Side-chain replacements in a minibinder against a Pseudomonas DUF2790 protein

The binder covers a patch of the Pseudomonas DUF2790 domain-containing protein where strand residues, neighbouring loops and part of a helix come together. This surface offers nonpolar side chains and exposed backbone, with polar and charged groups in the loops. The binder is a helical miniprotein of 94 residues. All structures here are computed, and each effect on binding is a prediction from the modelled interface, not a measurement.

Target sequence: MALALDVIYKNVKVTGAYVTVAVATLGADKAEMTFSVQTCAQANGDPLTYVYYTTRYDMDGENPFKQAYEYLKTLPEFEGATDC

Starting binder sequence: QSFRELFRRALREAKKQFGLDAKESKRLRRALKREQRRAERRARRFARRGGPDEDERLDAIWQAVRRRYPDLDTRYYFVLFNYAMQNAARRLQQ

Modelled complex:
């Protein structure tokens, strides 16, 4: 599971960058999760960036990674991202 | 990374994050061992026959972890889920 997205990295356009969610951690209040996101130039490539995000976690919702990807698609920096 | 290395890291991180007492640590260790054995069986099976679609596998792992360990705190489901996912990812990279 991943997202595909065009990004600018060090002033270079990377078309079809491969964005993956990794480790997710549930906060002590059981209402938020923090997860890591890697952006690579291509599938199985070395990561260009490695960033943490925090979002609400719905205990009755889908699995943590699916909720993380859906959250990413709501952010301006992931506008135009597609599932891949 | 080997399954054993992933096991040790998952347990260490959980102890750090949650301040586990001895009883909780023992429960989590037992659950991680069970998931390690499941991952080893899955890896052998997938090496021979291939596996299901990745999205279906992610959801199946999550639902299975919730079903198998109903007496664990929900935060432990994240530890078990991350461990199962890292083991699956390791297999795909090989």
């Amino acid at each position: 599971m991943a997202l595909a997205l065009d990004v600018i990295y060090k002033n270079v356009k990377v078309t079809g960058a491969y964005v993956t969610v990794a480790v997710a951690t549930l906060g002590a209040d059981k209402a938020e999760m923090t997860f890591s996101v890697q952006t690579c130039a291509q599938a199985n490539g070395d990561p260009l960036t490695y960033v943490y995000y925090t979002t609400r976690y719905d205990m009755d919702g889908e699995n943590p990674f699916k909720q993380a990807y859906e959250y990413l698609k709501t952010l301006p920096e992931f506008e135009g991202a597609t599932d891949c | 990374q080997s399954f054993r290395e992933l096991f040790r890291r998952a347990l260490r991180e959980a102890k750090k994050q949650f301040g586990l007492d001895a009883k909780e640590s023992k429960r989590l260790r037992r659950a991680l061992k069970r998931e390690q054995r499941r991952a080893e069986r899955r890896a052998r099976r997938f090496a021979r026959r291939g596996g299901p679609d990745e999205d279906e596998r992610l959801d199946a792992i999550w639902q299975a972890v919730r079903r198998r360990y109903p007496d664990l705190d929900t935060r432990y489901y994240f530890v078990l889920f991350n461990y199962a996912m890292q083991n699956a990812a390791r297999r795909l990279q090989q």

In the starting design, which is the first current lead, the binder's helix 4 supplies most of the contacts, through T74, R75, F78, F81 and N82. Helix 3 adds L58 and W62, and the loop residue D73 forms a salt bridge with target K30.

The first variant replaces F with I at position 78, in helix 4, and ranks about level with the current lead. The phenylalanine rests against target A24, T25, L26, M33, Y57 and P64, and isoleucine reaches all of these except Y57. Elsewhere, binder F18 meets target L26, binder D59 hydrogen-bonds to target N63, and binder R66 pairs with target D60. These additions may offset the smaller side chain. F78 stays.

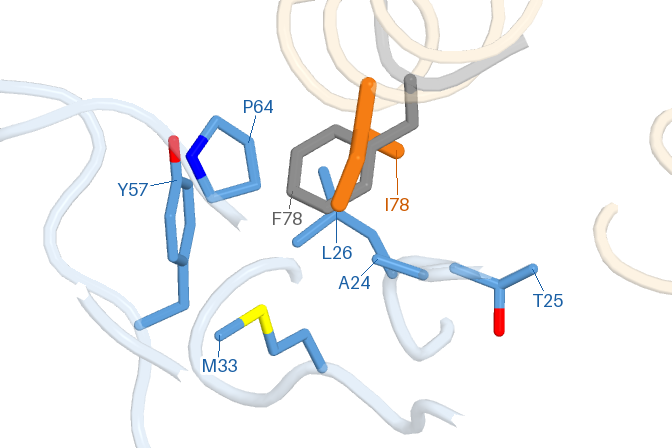
F to I at position 78, with the old side chain gray, the new one orange, and target A24, T25, L26, M33, Y57 and P64 blue. Here and below, any dashes link polar atoms that lie close in one sampled model; only those that persist from model to model count as bonds in the text.

Changing F to W at position 81, one turn along the helix, ranks lower. F81 lies against target P64 and F65, whereas the tryptophan cannot be placed with confidence. Its larger double ring may fit this spot poorly, though there are no reliable contacts to confirm that.

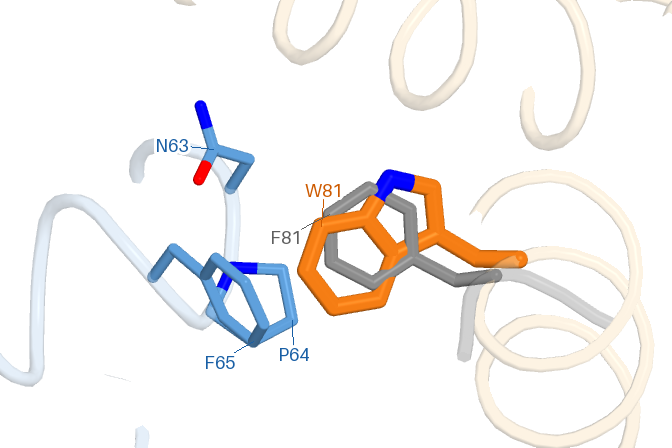
F to W at position 81, beside target N63, P64 and F65.

With F to M at position 78, the ranking is essentially unchanged. Methionine keeps the ring's target partners apart from M33, while binder Q17 gains a hydrogen bond to the backbone of target L26 and binder R66 a salt bridge to target D60. A flexible nonpolar chain seems able to stand in for the ring, but brings no advantage and is not kept.

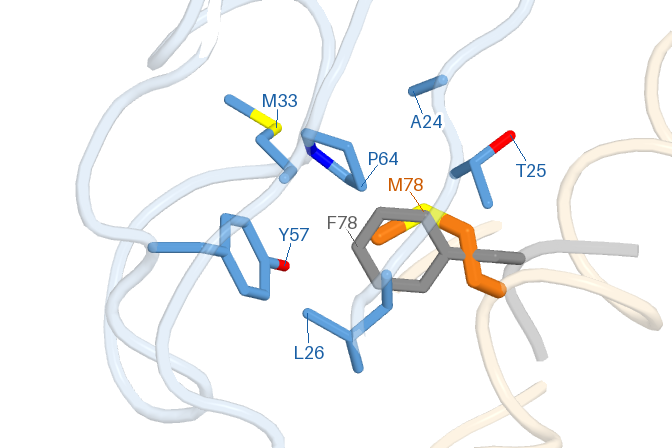
F to M at position 78, among target A24, T25, L26, M33, Y57 and P64.

In helix 3, L to F at position 58 also ranks about the same. Leucine touches target M1, while phenylalanine finds no lasting partner on the target, which suggests that this contact contributes little. The current lead stands.

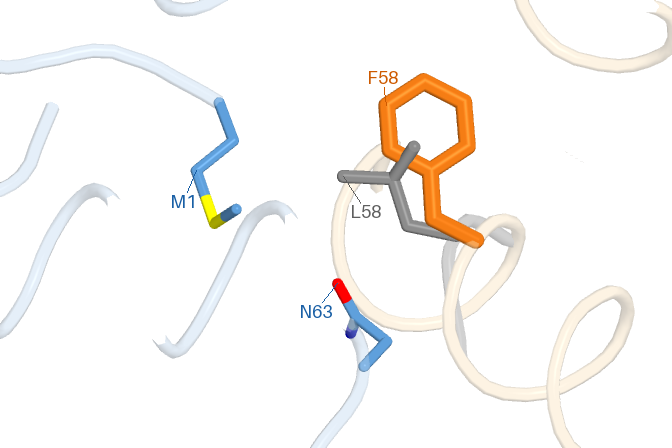
L to F at position 58, with target M1 and N63.

The variant with R to L at position 75, in helix 4, ranks lower. Arginine lies along target L26 and K30, and the placement of leucine is uncertain. A long chain with a polar tip may suit this partly nonpolar, partly charged spot better than a short branched one.

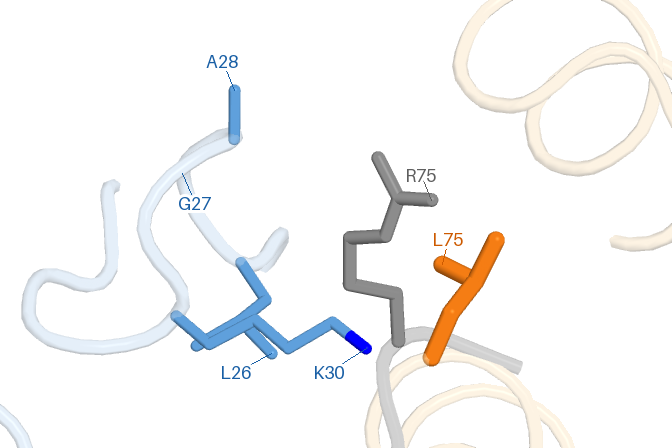
R to L at position 75, near target L26, G27, A28 and K30.

Replacing E with R at position 54, in a binder loop, leaves the ranking about where it was. The glutamate hydrogen-bonds to the backbone of target M1, and the model gives no dependable position for arginine. Since even a charge reversal is tolerated, that bond is probably dispensable. The current lead keeps E54.

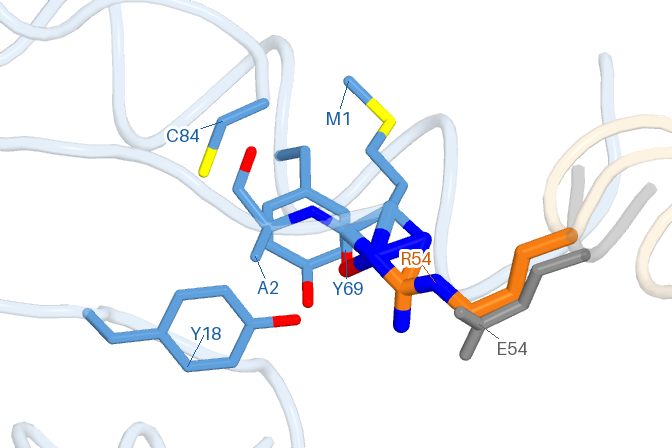
E to R at position 54, with target M1, A2, Y18, Y69 and C84.

F to D at position 81 ranks below the current lead. The ring's packing against target P64 and F65 gives way to an arrangement the model cannot settle. Aspartate offers little nonpolar surface and its charge is costly to bury, a plausible mismatch with these two residues.

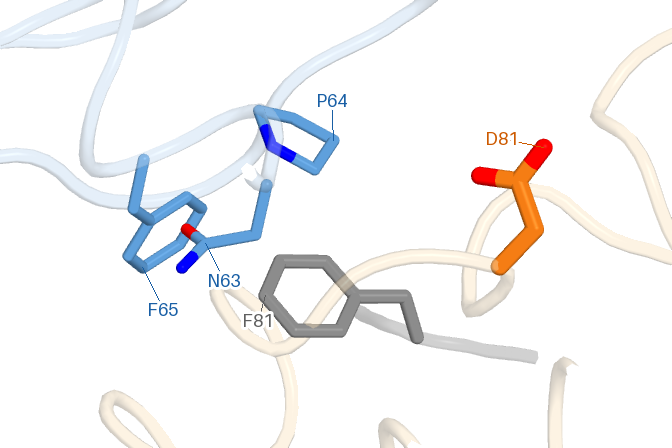
F to D at position 81, overlaid on the earlier design's pose, with target N63, P64 and F65.

L to A at position 58 ranks far higher, and this variant becomes the current lead. Alanine gives up the contact with target M1 and only grazes target N63, while binder T74 gains packing against target L26. Because phenylalanine here makes no difference, one reading is that a small side chain lets the helices settle better on the target. The contact changes alone are too modest to explain so large an effect.

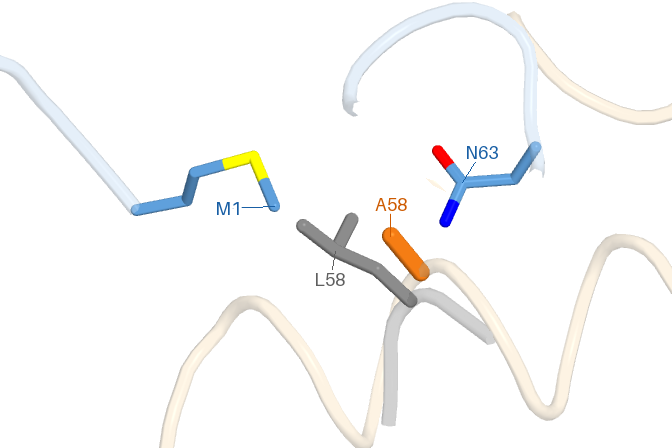
L to A at position 58, with target M1 and N63.

On this A58 background, W to N at position 62, in helix 3, ranks far lower. Tryptophan covers target N63 and P64, but asparagine reaches only N63. New contacts appear from binder Q17 to the backbone of target L26, binder R66 to target Y57, and binder Y77 to target P64, yet they apparently cannot replace a broad ring against the proline.

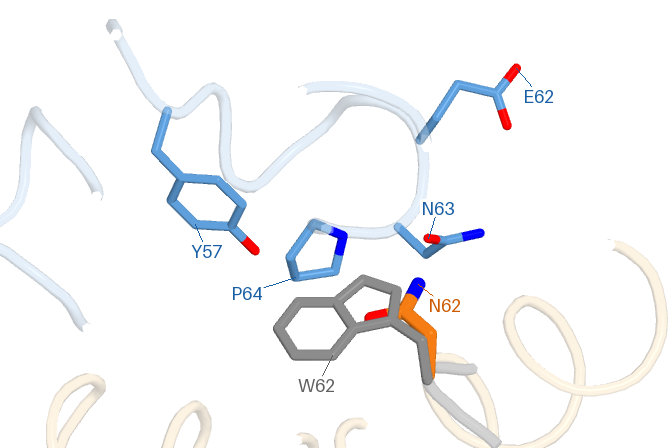
W to N at position 62, beside target Y57, E62, N63 and P64.

Another replacement at this site, W to Y at position 62, ranks lower. Tyrosine retains target N63 and P64 and adds a hydrogen bond to target Y57. Binder R66 loses its bond to the backbone of target M59, although a close approach of like charges, binder D59 and target E62, also disappears. The extra hydrogen bond seems not to make up for the smaller ring.

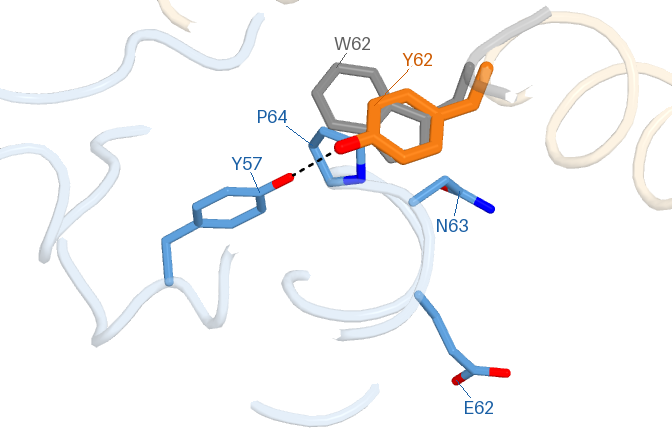
W to Y at position 62, beside target Y57, E62, N63 and P64.

Changing Y to L at position 77, in helix 4, ranks higher, so L77 joins A58 in the current lead. Neither side chain holds a consistent contact with the target. The variant even loses the contacts of binder E54 and D55 with target M1, and the bond from binder R66 to the backbone of target M59. The contacts do not explain the gain; leucine's strong preference for helices may help support helix 4.

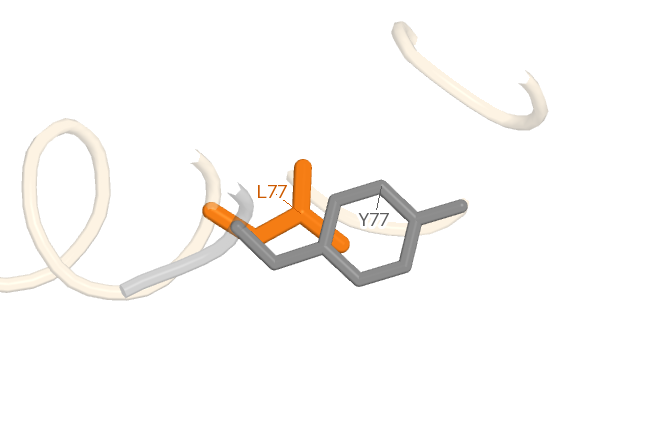
Y to L at position 77, with no target residue near enough to show.

The variant carrying W to L at position 62 ranks far lower. Leucine touches target N63 but misses P64, and binder F81 loses its contact with target N63, while binder E54 and D55 return to target M1. Both replacements at position 62 that let go of the proline fare much worse, which suggests that nonpolar character is not enough without an aromatic ring's reach.

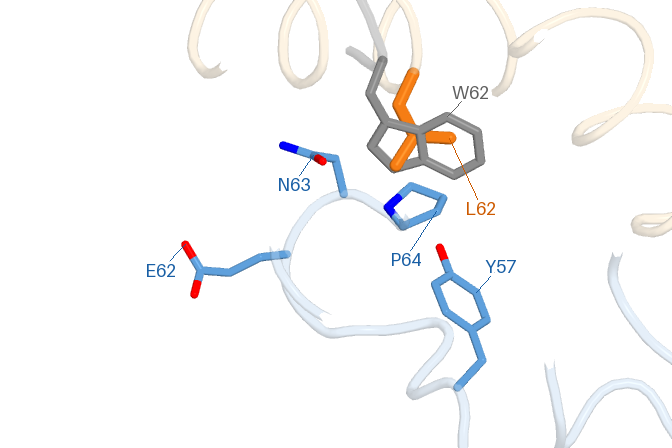
W to L at position 62, beside target Y57, E62, N63 and P64.

With R to K at position 66, in helix 3, the design ranks higher, and K66 is carried forward with A58 and L77. By this stage the arginine has no stable target partner, and lysine finds none either. The positive charge is preserved, and the contacts offer no reason for the improvement.

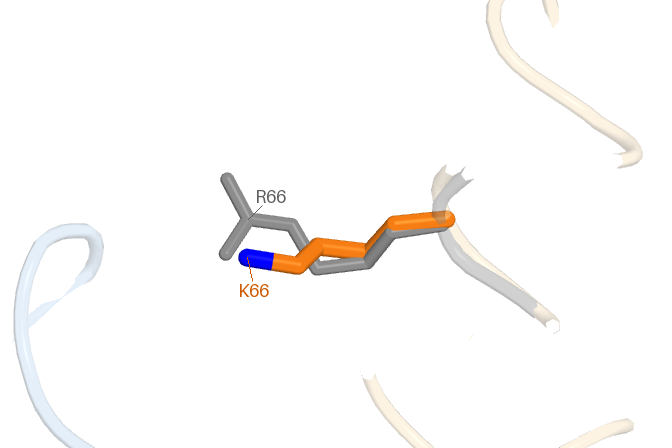
R to K at position 66, with no target residue near enough to show.

M to I at position 85, further along helix 4, ranks lower than the current lead. Both residues lean on target F65, and binder E54 and D55 regain target M1, so no lost contact accounts for the result. Flexible methionine may adapt to the ring better than isoleucine, which branches close to the backbone.

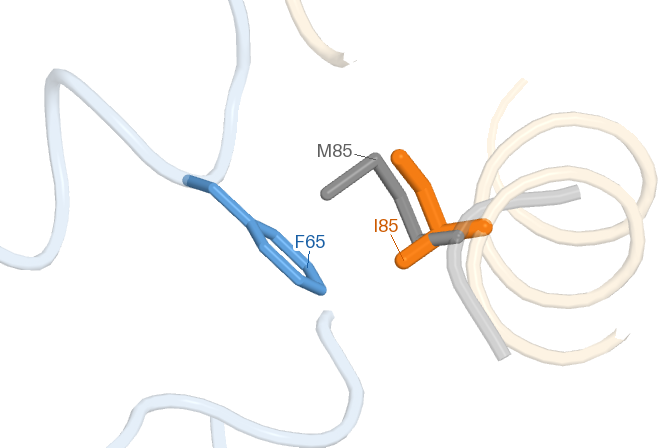
M to I at position 85, next to target F65.

Replacing N with Q at position 82, also in helix 4, lowers the ranking. Asparagine sits against target V23 and hydrogen-bonds to the backbone of target A24. Glutamine keeps that bond, but its packing moves to target A24 and F65. The shorter amide probably matches the distance to the strand more closely.

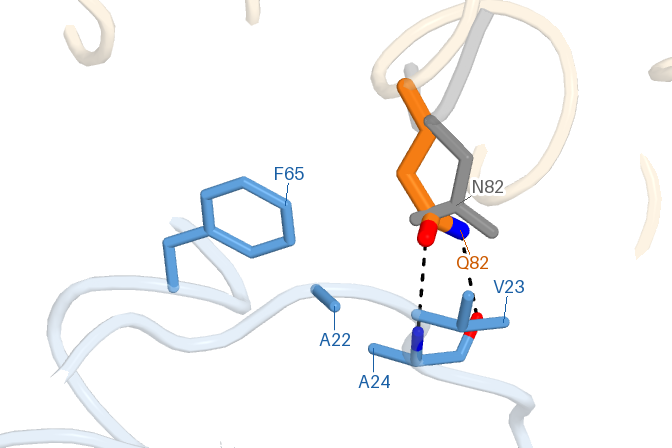
N to Q at position 82, with target A22, V23, A24 and F65.

F to A at position 78 ranks far lower. Of the ring's broad set of target partners, alanine keeps only L26. Binder D73 also loses its salt bridge to target K30 and binder R75 its packing on target L26, although binder E54 and D55 touch target M1 again. Given that isoleucine and methionine are tolerated in the starting design, the likely requirement here is nonpolar bulk.

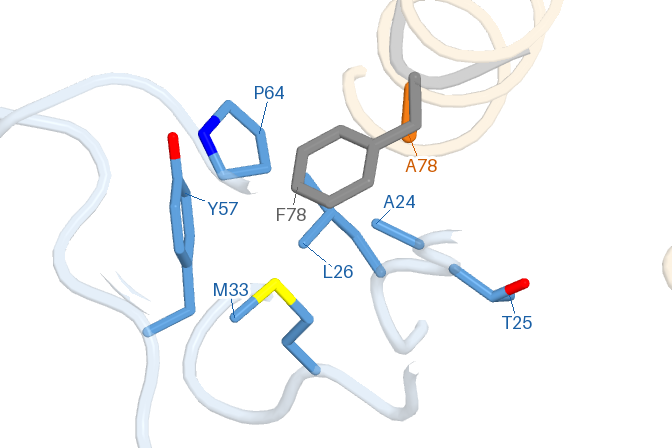
F to A at position 78, among target A24, T25, L26, M33, Y57 and P64.

The best design overall combines L to A at position 58, Y to L at position 77 and R to K at position 66. It ranks far higher than the start, and its interface is predicted with confidence.

Final binder sequence: QSFRELFRRALREAKKQFGLDAKESKRLRRALKREQRRAERRARRFARRGGPDEDERADAIWQAVKRRYPDLDTRYLFVLFNYAMQNAARRLQQ

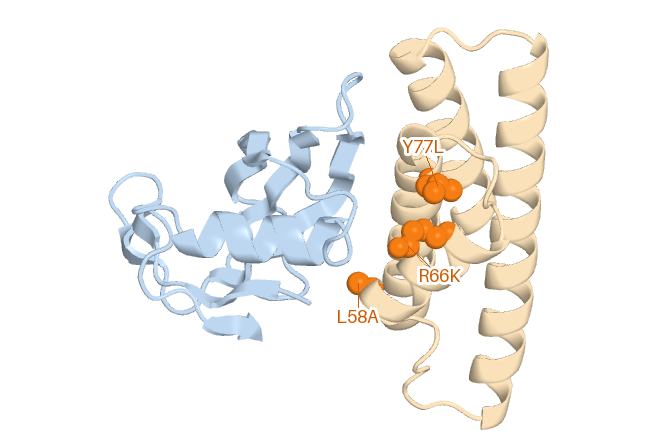
The whole final complex, with the target pale blue, the binder pale orange and the side chains that differ from the start as orange spheres.

Against this target, the predictions favor a bulky nonpolar side chain at binder position 78, spanning target A24 to L26, M33, Y57 and P64. Around target N63, P64 and F65, they prefer binder W62, F81 and M85 to every alternative tried. They also favor the short amide of binder N82 at the backbone of target A24, and the long chain of binder R75 on target L26. Binder D73, paired with target K30, and binder T74, against target L26 and M59, complete the modelled interface but are untested.

Away from these contacts, predicted binding benefits from alanine at binder position 58, leucine at 77 and lysine at 66, while contact with target M1 appears unnecessary. The predictions argue most strongly against losing the aromatic ring at 62 or the bulk at 78. They also disfavor tyrosine at 62, leucine at 75, a larger ring or a negative charge at 81, a longer amide at 82 and isoleucine at 85.